# Fitting a nanobody to a Campylobacter Panacea domain

A lysine projects from a helix of our target, a Panacea domain-containing protein from Campylobacter. It offers a binder both a charged tip and a greasy stem, among glutamates and isoleucines and beside a stretch of strands.

Target sequence: MTKLEKIMNYIIYSFRDEPLKLGKLKLAKILWFSDRAFMYKYSEALTGLEYIKMQYGPLPKKYEKILKELEIKGVIHIYQSNAYGNDDKKQICFHSLIEPNMNDFKAKEIQIIDEVMARLKDERAVDLSKQTHDKLWDSVNIG

Starting nanobody: DVQLVESGGGLVQPGGSLRLSCAASESLDPDDDLAWYRQGPGEQRELVAVIDSDEDTMYADSVKGRFTISRDNAKNMVYLLMSNLRPEDTAVYYCNRWVGEPWGQGTQVTVSS

Predicted structure:
């Protein structure tokens, strides 16, 4: 597993008891904010991801390919779940198949990722999109 | 949802080959990613192969170099050509969209001497 794949699996595993709280968009936002917070605090790249501005905020470049690779490597399982109890309102969900090895991470990496996850855990995808746009605008003008 | 019906499974000796077919009940969306999954006895269903709309492919490491996924959108078909089969390839094989539902009945592949 690459560092990126280990980080993504850690995030997915951390939501194992509440998979409906971690959809495709929230996973992307956790990665985005973790990368930005880590760069801000340490002047280092966390994941090395490139992001594309999208209607719903920044998404990792080739995001669906990255997710397919995680699943076909047997790191995660990707499935649909009924968020509202009917087929028209299914949400993409993730299940970690490999428990993260915490020795693969530095303490500073986990501290940043955990803080971001805690901040974003209960926010809806729509609210995250709005929040990301505001912060992206302020941040992109610096870069 | 499109229903997908798998066929072509059977009993084969190690080192043998099979070609699995998957017929869709209606026109496949050409933008869908299509996949083969398998489920061995007492195991979780696992992703084996994916083919996207541009016909780019991905394979699980356990089958890479031995299996080939393909699609024929005009015929609404998905195929899995399996070669150099091993006993550990024994499973029920399913075809679906990547992260799709519902699941068909699957087709049993048994590799035994």
């Amino acid at each position: 597993m690459t560092k990126l794949e280990k980080i993504m699996n850690y995030i997915i595993y951390s939501f194992r008891d509440e998979p409906l709280k971690l959809g495709k968009l929230k996973l992307a936002k956790i990665l985005w904010f973790s990368d930005r917070a880590f760069m801000y605090k340490y002047s280092e790249a966390l994941t090395g991801l490139e992001y594309i501005k999208m209607q719903y905020g920044p998404l990792p470049k080739k995001y669906e390919k990255i997710l397919k690779e995680l699943e076909i490597k047997g790191v995660i399982h990707i499935y649909q779940s009924n968020a509202y109890g009917n087929d028209d309102k299914k949400q993409i969900c993730f299940h970690s198949l490999i428990e993260p090895n915490m020795n693969d991470f530095k303490a500073k990496e986990i501290q940043i990722i955990d803080e971001v996850m805690a901040r974003l855990k209960d926010e809806r995808a729509v609210d995250l999109s709005k929040q990301t746009h505001d912060k992206l605008w302020d941040s992109v003008n610096i870069g | 949802d499109v229903q997908l019906v798998e066929s072509g499974g059977g009993l084969v000796q190690p080192g043998g080959s099979l070609r699995l077919s998957c017929a869709a009940s209606e026109s496949l969306d050409p933008d869908d990613d299509l996949a083969w999954y398998r489920q061995g006895p007492g195991e979780q269903r696992e992703l084996v192969a994916v083919i996207d709309s541009d016909e780019d492919t991905m394979y699980a490491d356990s089958v890479k170099g031995r299996f080939t996924i393909s699609r024929d959108n005009a015929k609404n078909m998905v195929y899995l050509l399996m070669s150099n089969l091993r006993p550990e390839d024994t499973a029920v094989y399913y075809c679906n969209r990547w992260v799709g539902e519902p699941w068909g009945q699957g087709t049993q592949v048994t590799v035994s001497s």

That lysine is target K68, with each chain numbered sequentially rather than by antibody convention. In the starting model, binder D33 pairs with its charge while binder M58 and W98 rest against it. Every structure and binding outcome here is computed, not measured. Each variant makes replacements in the baseline, the best nanobody so far.

## 1. What does E101G do in CDR3?

Prediction: It underperforms the baseline in silico. Binder E101 forms a salt bridge with target K90, which glycine cannot do. Losing that attraction may be why the variant has no reliable binding pose.

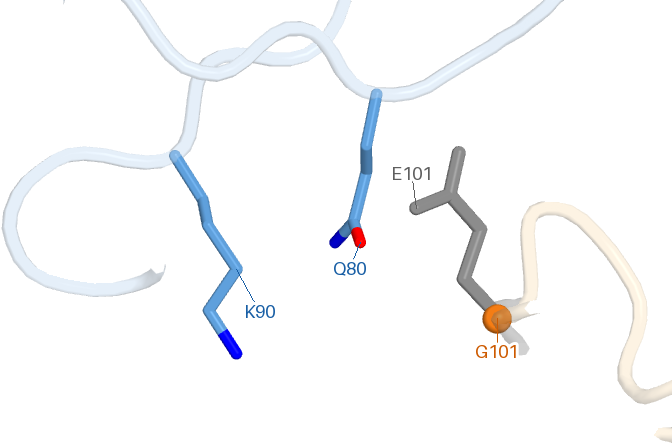
E101G beside target Q80 and K90, with the old side chain gray, the new one orange and target residues blue. These views use one predicted model apiece and draw its polar contacts as dashes; the description keeps to bonds found in a majority of the models.

## 2. How do D52L, M58W and V99W fare together?

Prediction: They underperform by a wide margin in silico. In the baseline, binder D52 has no stable contact, M58 lies against target K65, K68 and E69, and binder V99 meets target I78, Y79 and I92. The variant cannot be placed confidently. Two tryptophans may crowd the interface, but no replacement is isolated.

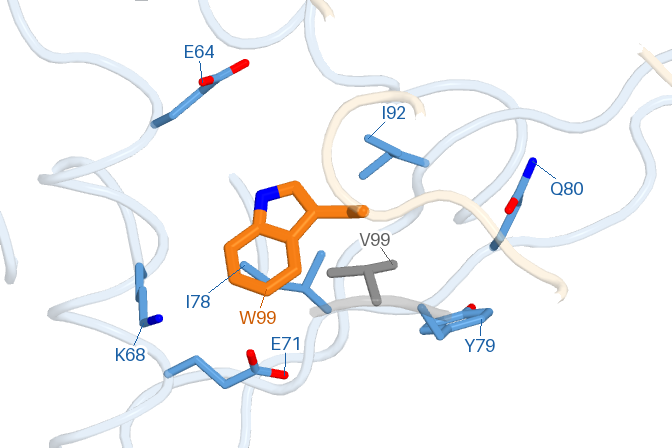
V99W with target residues including I78, Y79, Q80 and I92.

## 3. What about V99M in CDR3?

Prediction: This variant underperforms in silico. Binder V99 combines nonpolar packing with a backbone hydrogen bond to target Q80. Methionine is also nonpolar, though longer and more flexible. In this background it yields no dependable pose, leaving the cause unclear.

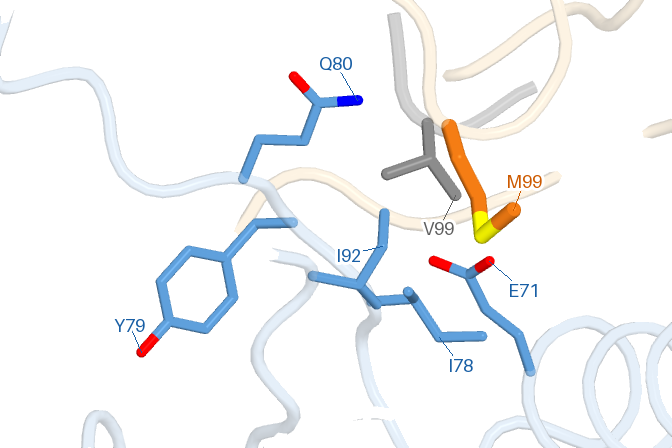
V99M near target E71, I78, Y79, Q80 and I92.

## 4. What follows from D33S, Y59D and E101K?

Prediction: The trio underperforms heavily in silico. Both salt bridges, to target K68 and K90, lose their acidic partners, and the binder tyrosine grazing target I72 becomes charged. No convincing pose emerges, plausibly because the charges match less well.

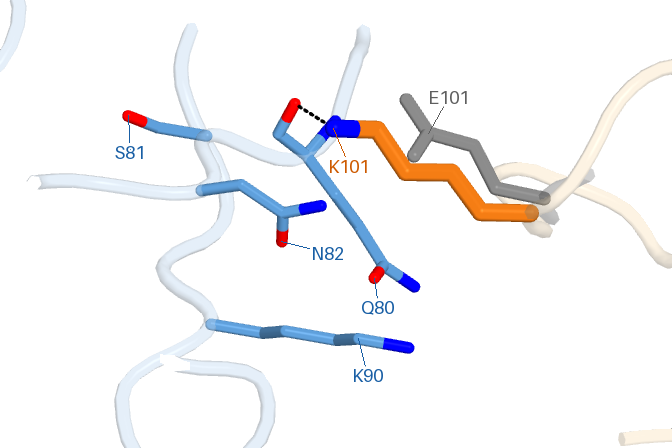
E101K alongside target Q80, S81, N82 and K90.

## 5. How does D52E combine with E101G?

Prediction: The pair outperforms the baseline in silico, and both replacements carry forward. Binder E52, in CDR2, forms salt bridges with target K65 and K68, where aspartate had no lasting contact. The bridge to target K90 goes, as does binder M58's contact with target K65.

Since E101G alone underperforms, the gain points to D52E. Glutamate's extra methylene probably brings the same charge within reach of the lysines.

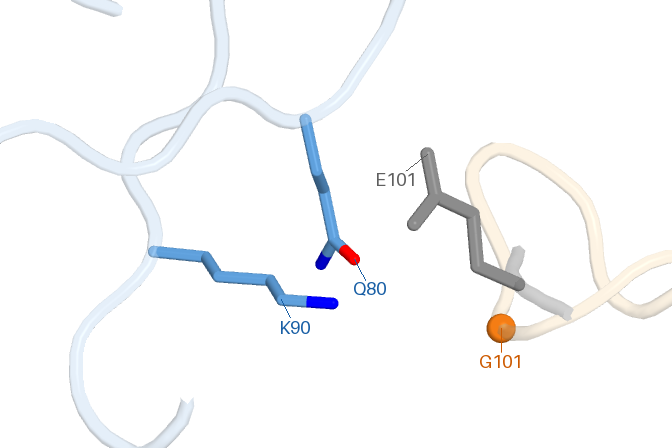
E101G with target Q80 and K90.

## 6. What is the effect of E52Y?

Prediction: In silico, it underperforms severely. Tyrosine has length but no negative charge for target K65 and K68, and the pose becomes uncertain. This position appears to need both reach and charge.

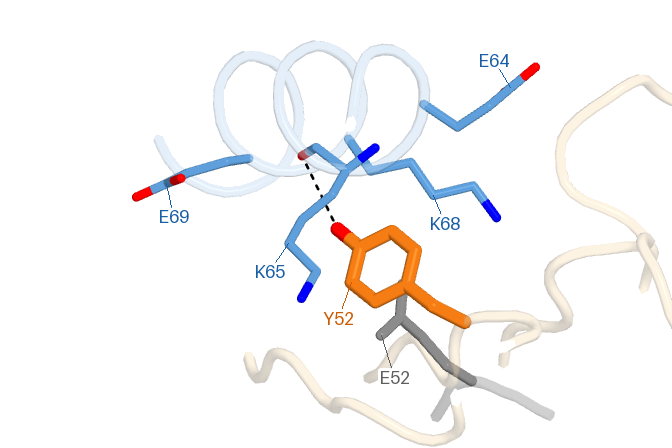
E52Y near target E64, K65, K68 and E69.

## 7. Does Y59I in CDR2 change the picture?

Prediction: It underperforms in silico. Both tyrosine and isoleucine only brush target I72, so the contacts do not explain the difference.

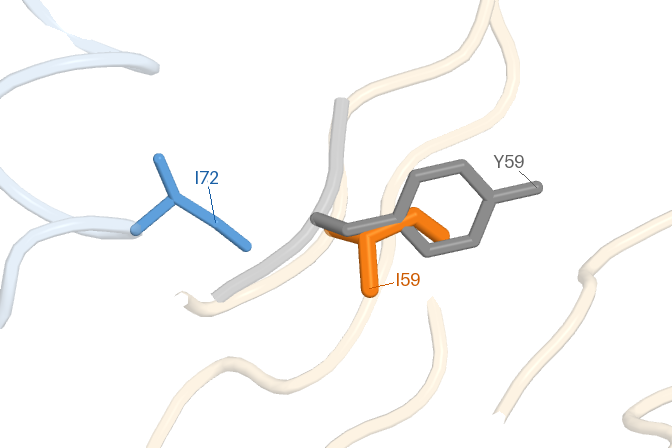
Y59I beside target I72.

## 8. Where do D33L and E52D lead?

Prediction: Together they greatly underperform in silico. Leucine removes the CDR1 charge facing target K68, while aspartate shortens the CDR2 side chain reaching target K65 and K68. Disturbing both may explain the lack of a trustworthy pose.

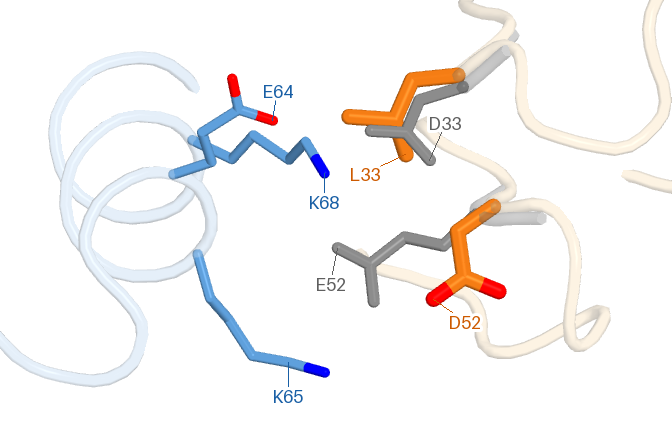
D33L and E52D, laid onto the earlier design's pose, with target E64, K65 and K68.

## 9. What happens with E52D and V99L?

Prediction: The variant underperforms sharply in silico. It shortens the acid serving the target lysines and enlarges the valine lying against target I78, Y79, Q80 and I92. Its placement is unresolved, and leucine's share of the loss is unknown.

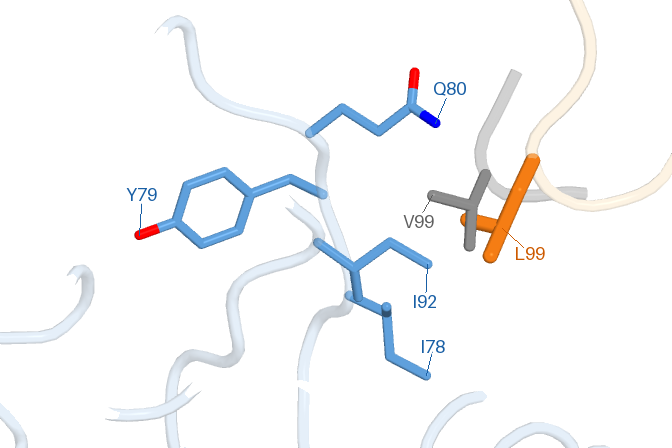
V99L among target I78, Y79, Q80 and I92.

## 10. How does the nanobody take V50Y, Y59E and G100E?

Prediction: It strongly underperforms in silico. The original residues make only glancing contacts: binder V50 with target K68 and I72, binder Y59 with target I72, and binder G100 with target Q80. With bulk and two charges added there is no clear pose, and no single cause can be assigned.

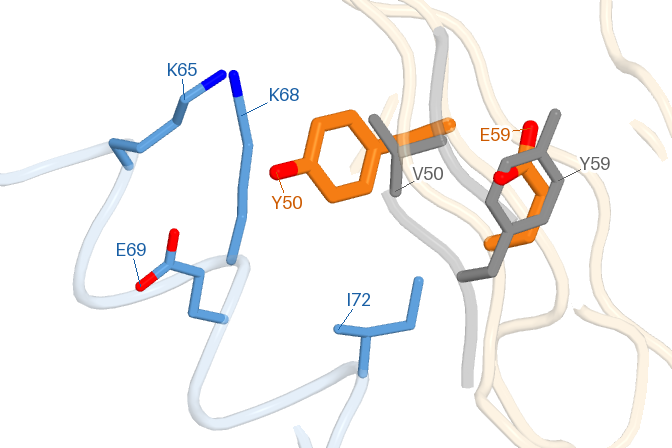
V50Y and Y59E near target K65, K68, E69 and I72.

## 11. What if V50Y comes with M58D?

Prediction: This pair roughly matches the baseline in silico and is not kept. Binder Y50 now presses against target K68 and I72, while binder D58 keeps only target I72, losing methionine's contacts with target K68 and E69. Packing gained at one position may offset packing lost at the other.

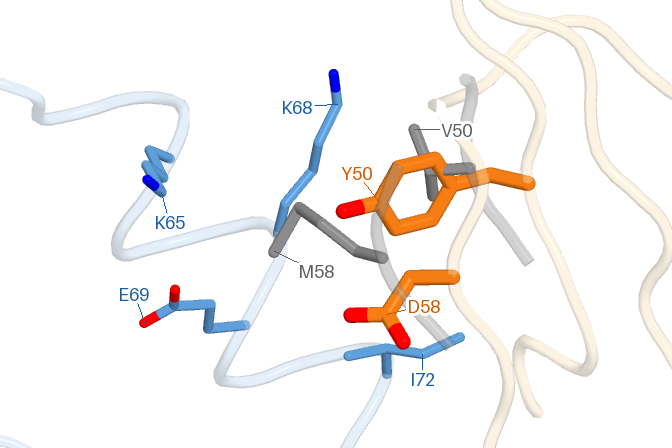
M58D and V50Y with target K65, K68, E69 and I72.

## 12. How does Y59A compare?

Prediction: Alanine underperforms in silico. The faint contact with target I72 persists and offers no explanation. Since isoleucine also falls short, the tyrosine may support the nanobody's own structure.

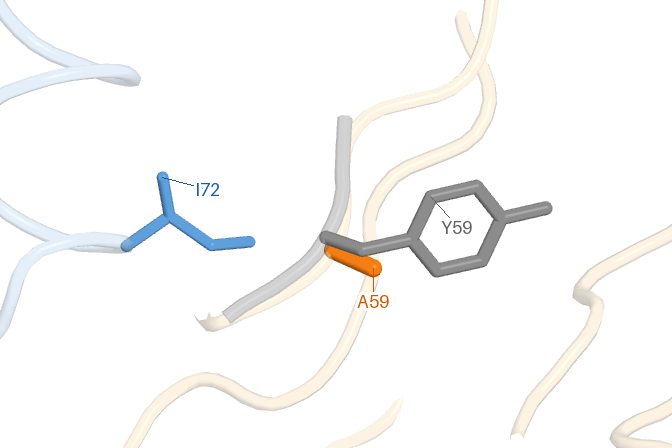
Y59A next to target I72.

## 13. What does V99M do on the current baseline?

Prediction: It outperforms in silico and joins the baseline. Binder M99 keeps target I78 and I92, gives up target Y79 and reaches target K24, with a backbone hydrogen bond to target Q80. Binder framework residues R45 and W103 also gain contact with target H77.

The same replacement underperforms in variant 3, before D52E and E101G. Perhaps those changes settle the nanobody in a position that suits the longer side chain.

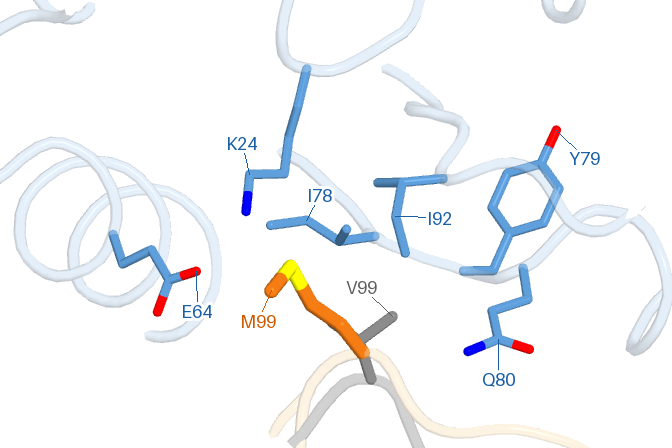
V99M with target residues including K24, I78, Q80 and I92.

## 14. What comes of E52D, M99V and G101R?

Prediction: In silico, the combination underperforms by a long way. Binder D52 merely skims target K68, with both salt bridges gone, and binder V99 lacks methionine's contacts with target K24 and I92. Binder R101 leans on target Q80 but brings positive charge near target K90.

Binder D33 also ends up near the like-charged target E64, and binder Y37 and Q44 lose their contacts with target H77, H95 and L97. Any of these could contribute.

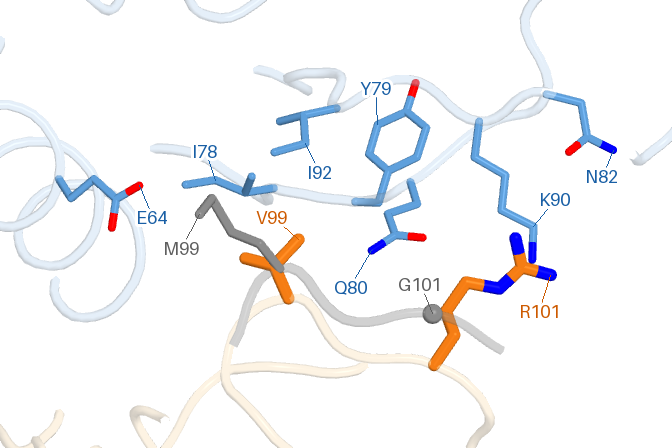
M99V and G101R with target residues including I78, Q80, K90 and I92.

## 15. How do L28I and M58I perform?

Prediction: They underperform in silico. Binder position 28, in CDR1, has no consistent target contact either way. Binder I58 retains target I72 but loses target K68 and E69, suggesting that methionine's length helps it span the helix, although L28I may also matter.

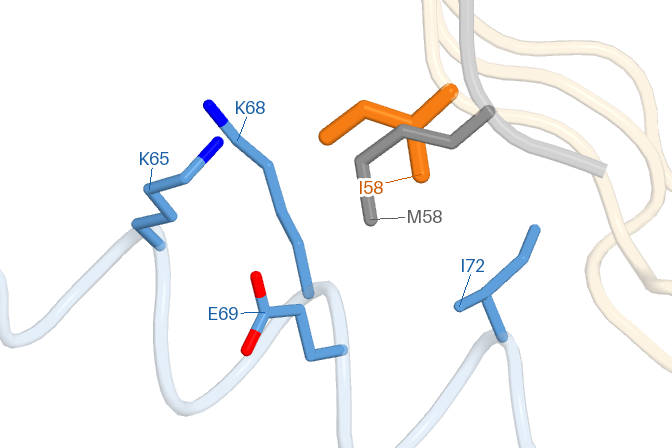
M58I beside target K65, K68, E69 and I72.

## 16. What do S53G, E55G and D56E do in CDR2?

Prediction: The three outperform the baseline in silico and are carried forward. None of these positions holds a stable target contact before or after, so contacts cannot account for the gain. The glycines might let the loop adopt a more favorable shape.

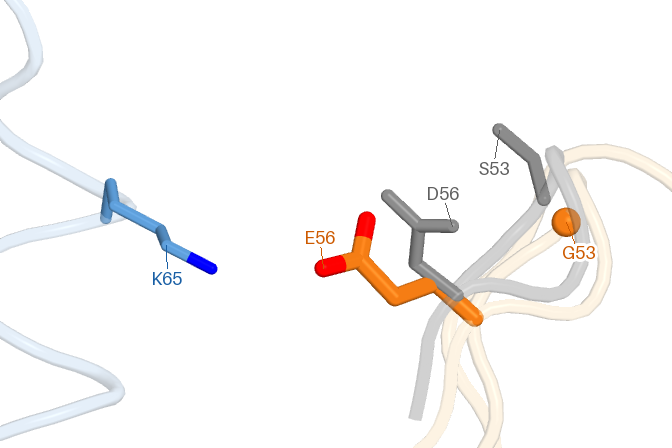
D56E and S53G with target K65.

## 17. What about D33W in CDR1?

Prediction: It underperforms drastically in silico. A bulky, neutral ring replaces the acid paired with target K68, and no credible pose remains. Lost charge, crowding or both could be responsible.

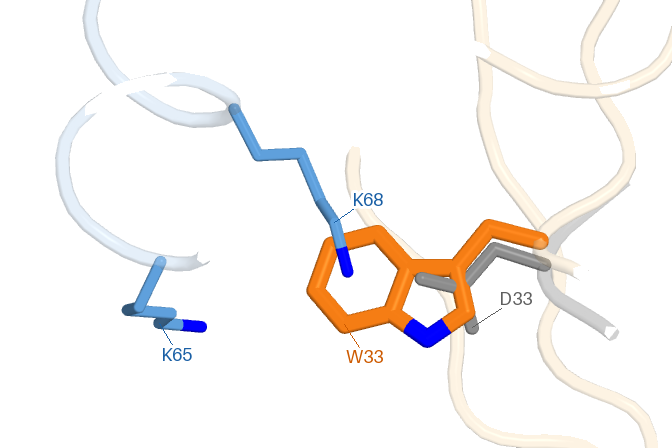
D33W, laid onto the earlier design's pose, with target K65 and K68.

## What this target wants from a binder

The best design is variant 16, which carries D52E, S53G, E55G, D56E, V99M and E101G. It far outperforms the start in silico, with moderate confidence in its predicted interface.

Final nanobody: DVQLVESGGGLVQPGGSLRLSCAASESLDPDDDLAWYRQGPGEQRELVAVIEGDGETMYADSVKGRFTISRDNAKNMVYLLMSNLRPEDTAVYYCNRWMGGPWGQGTQVTVSS

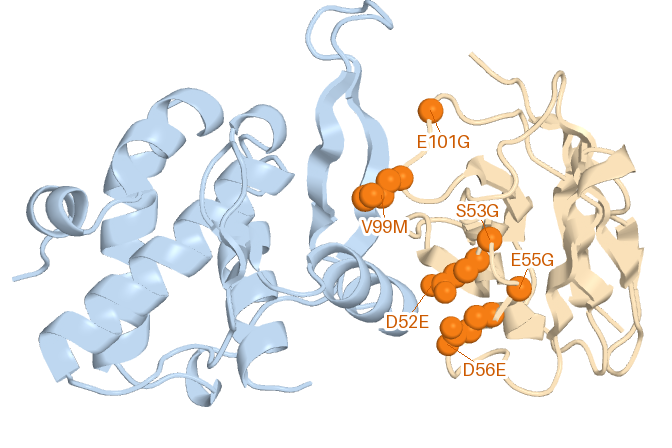
The final complex, with the target pale blue, the binder pale orange and side chains that differ from the start as orange spheres.

The predictions favor two binder acids aimed at target K68: aspartate at 33 and the longer glutamate at 52. Around them they favor nonpolar packing, with binder M58 across the helix and binder M99 against target I78 and I92, its backbone bonded to target Q80. Methionine's advantage at 99 appears only with binder E52 and G101 present.

Other modelled contacts are never tested by replacement. Binder W98 nestles among target E64, L67, K68 and I78 and hydrogen-bonds to target E71. In the framework, Y37, R45 and W103 gather at target H77, binder L47 covers target E71 and I72, binder Q44 meets target H95 and L97, and binder D1 pairs with target K90.

On the binder, the predictions argue against removing either key acid, shortening E52 or replacing Y59. Positive charge at 101 also looks unfavorable, though that evidence comes only from combined replacements.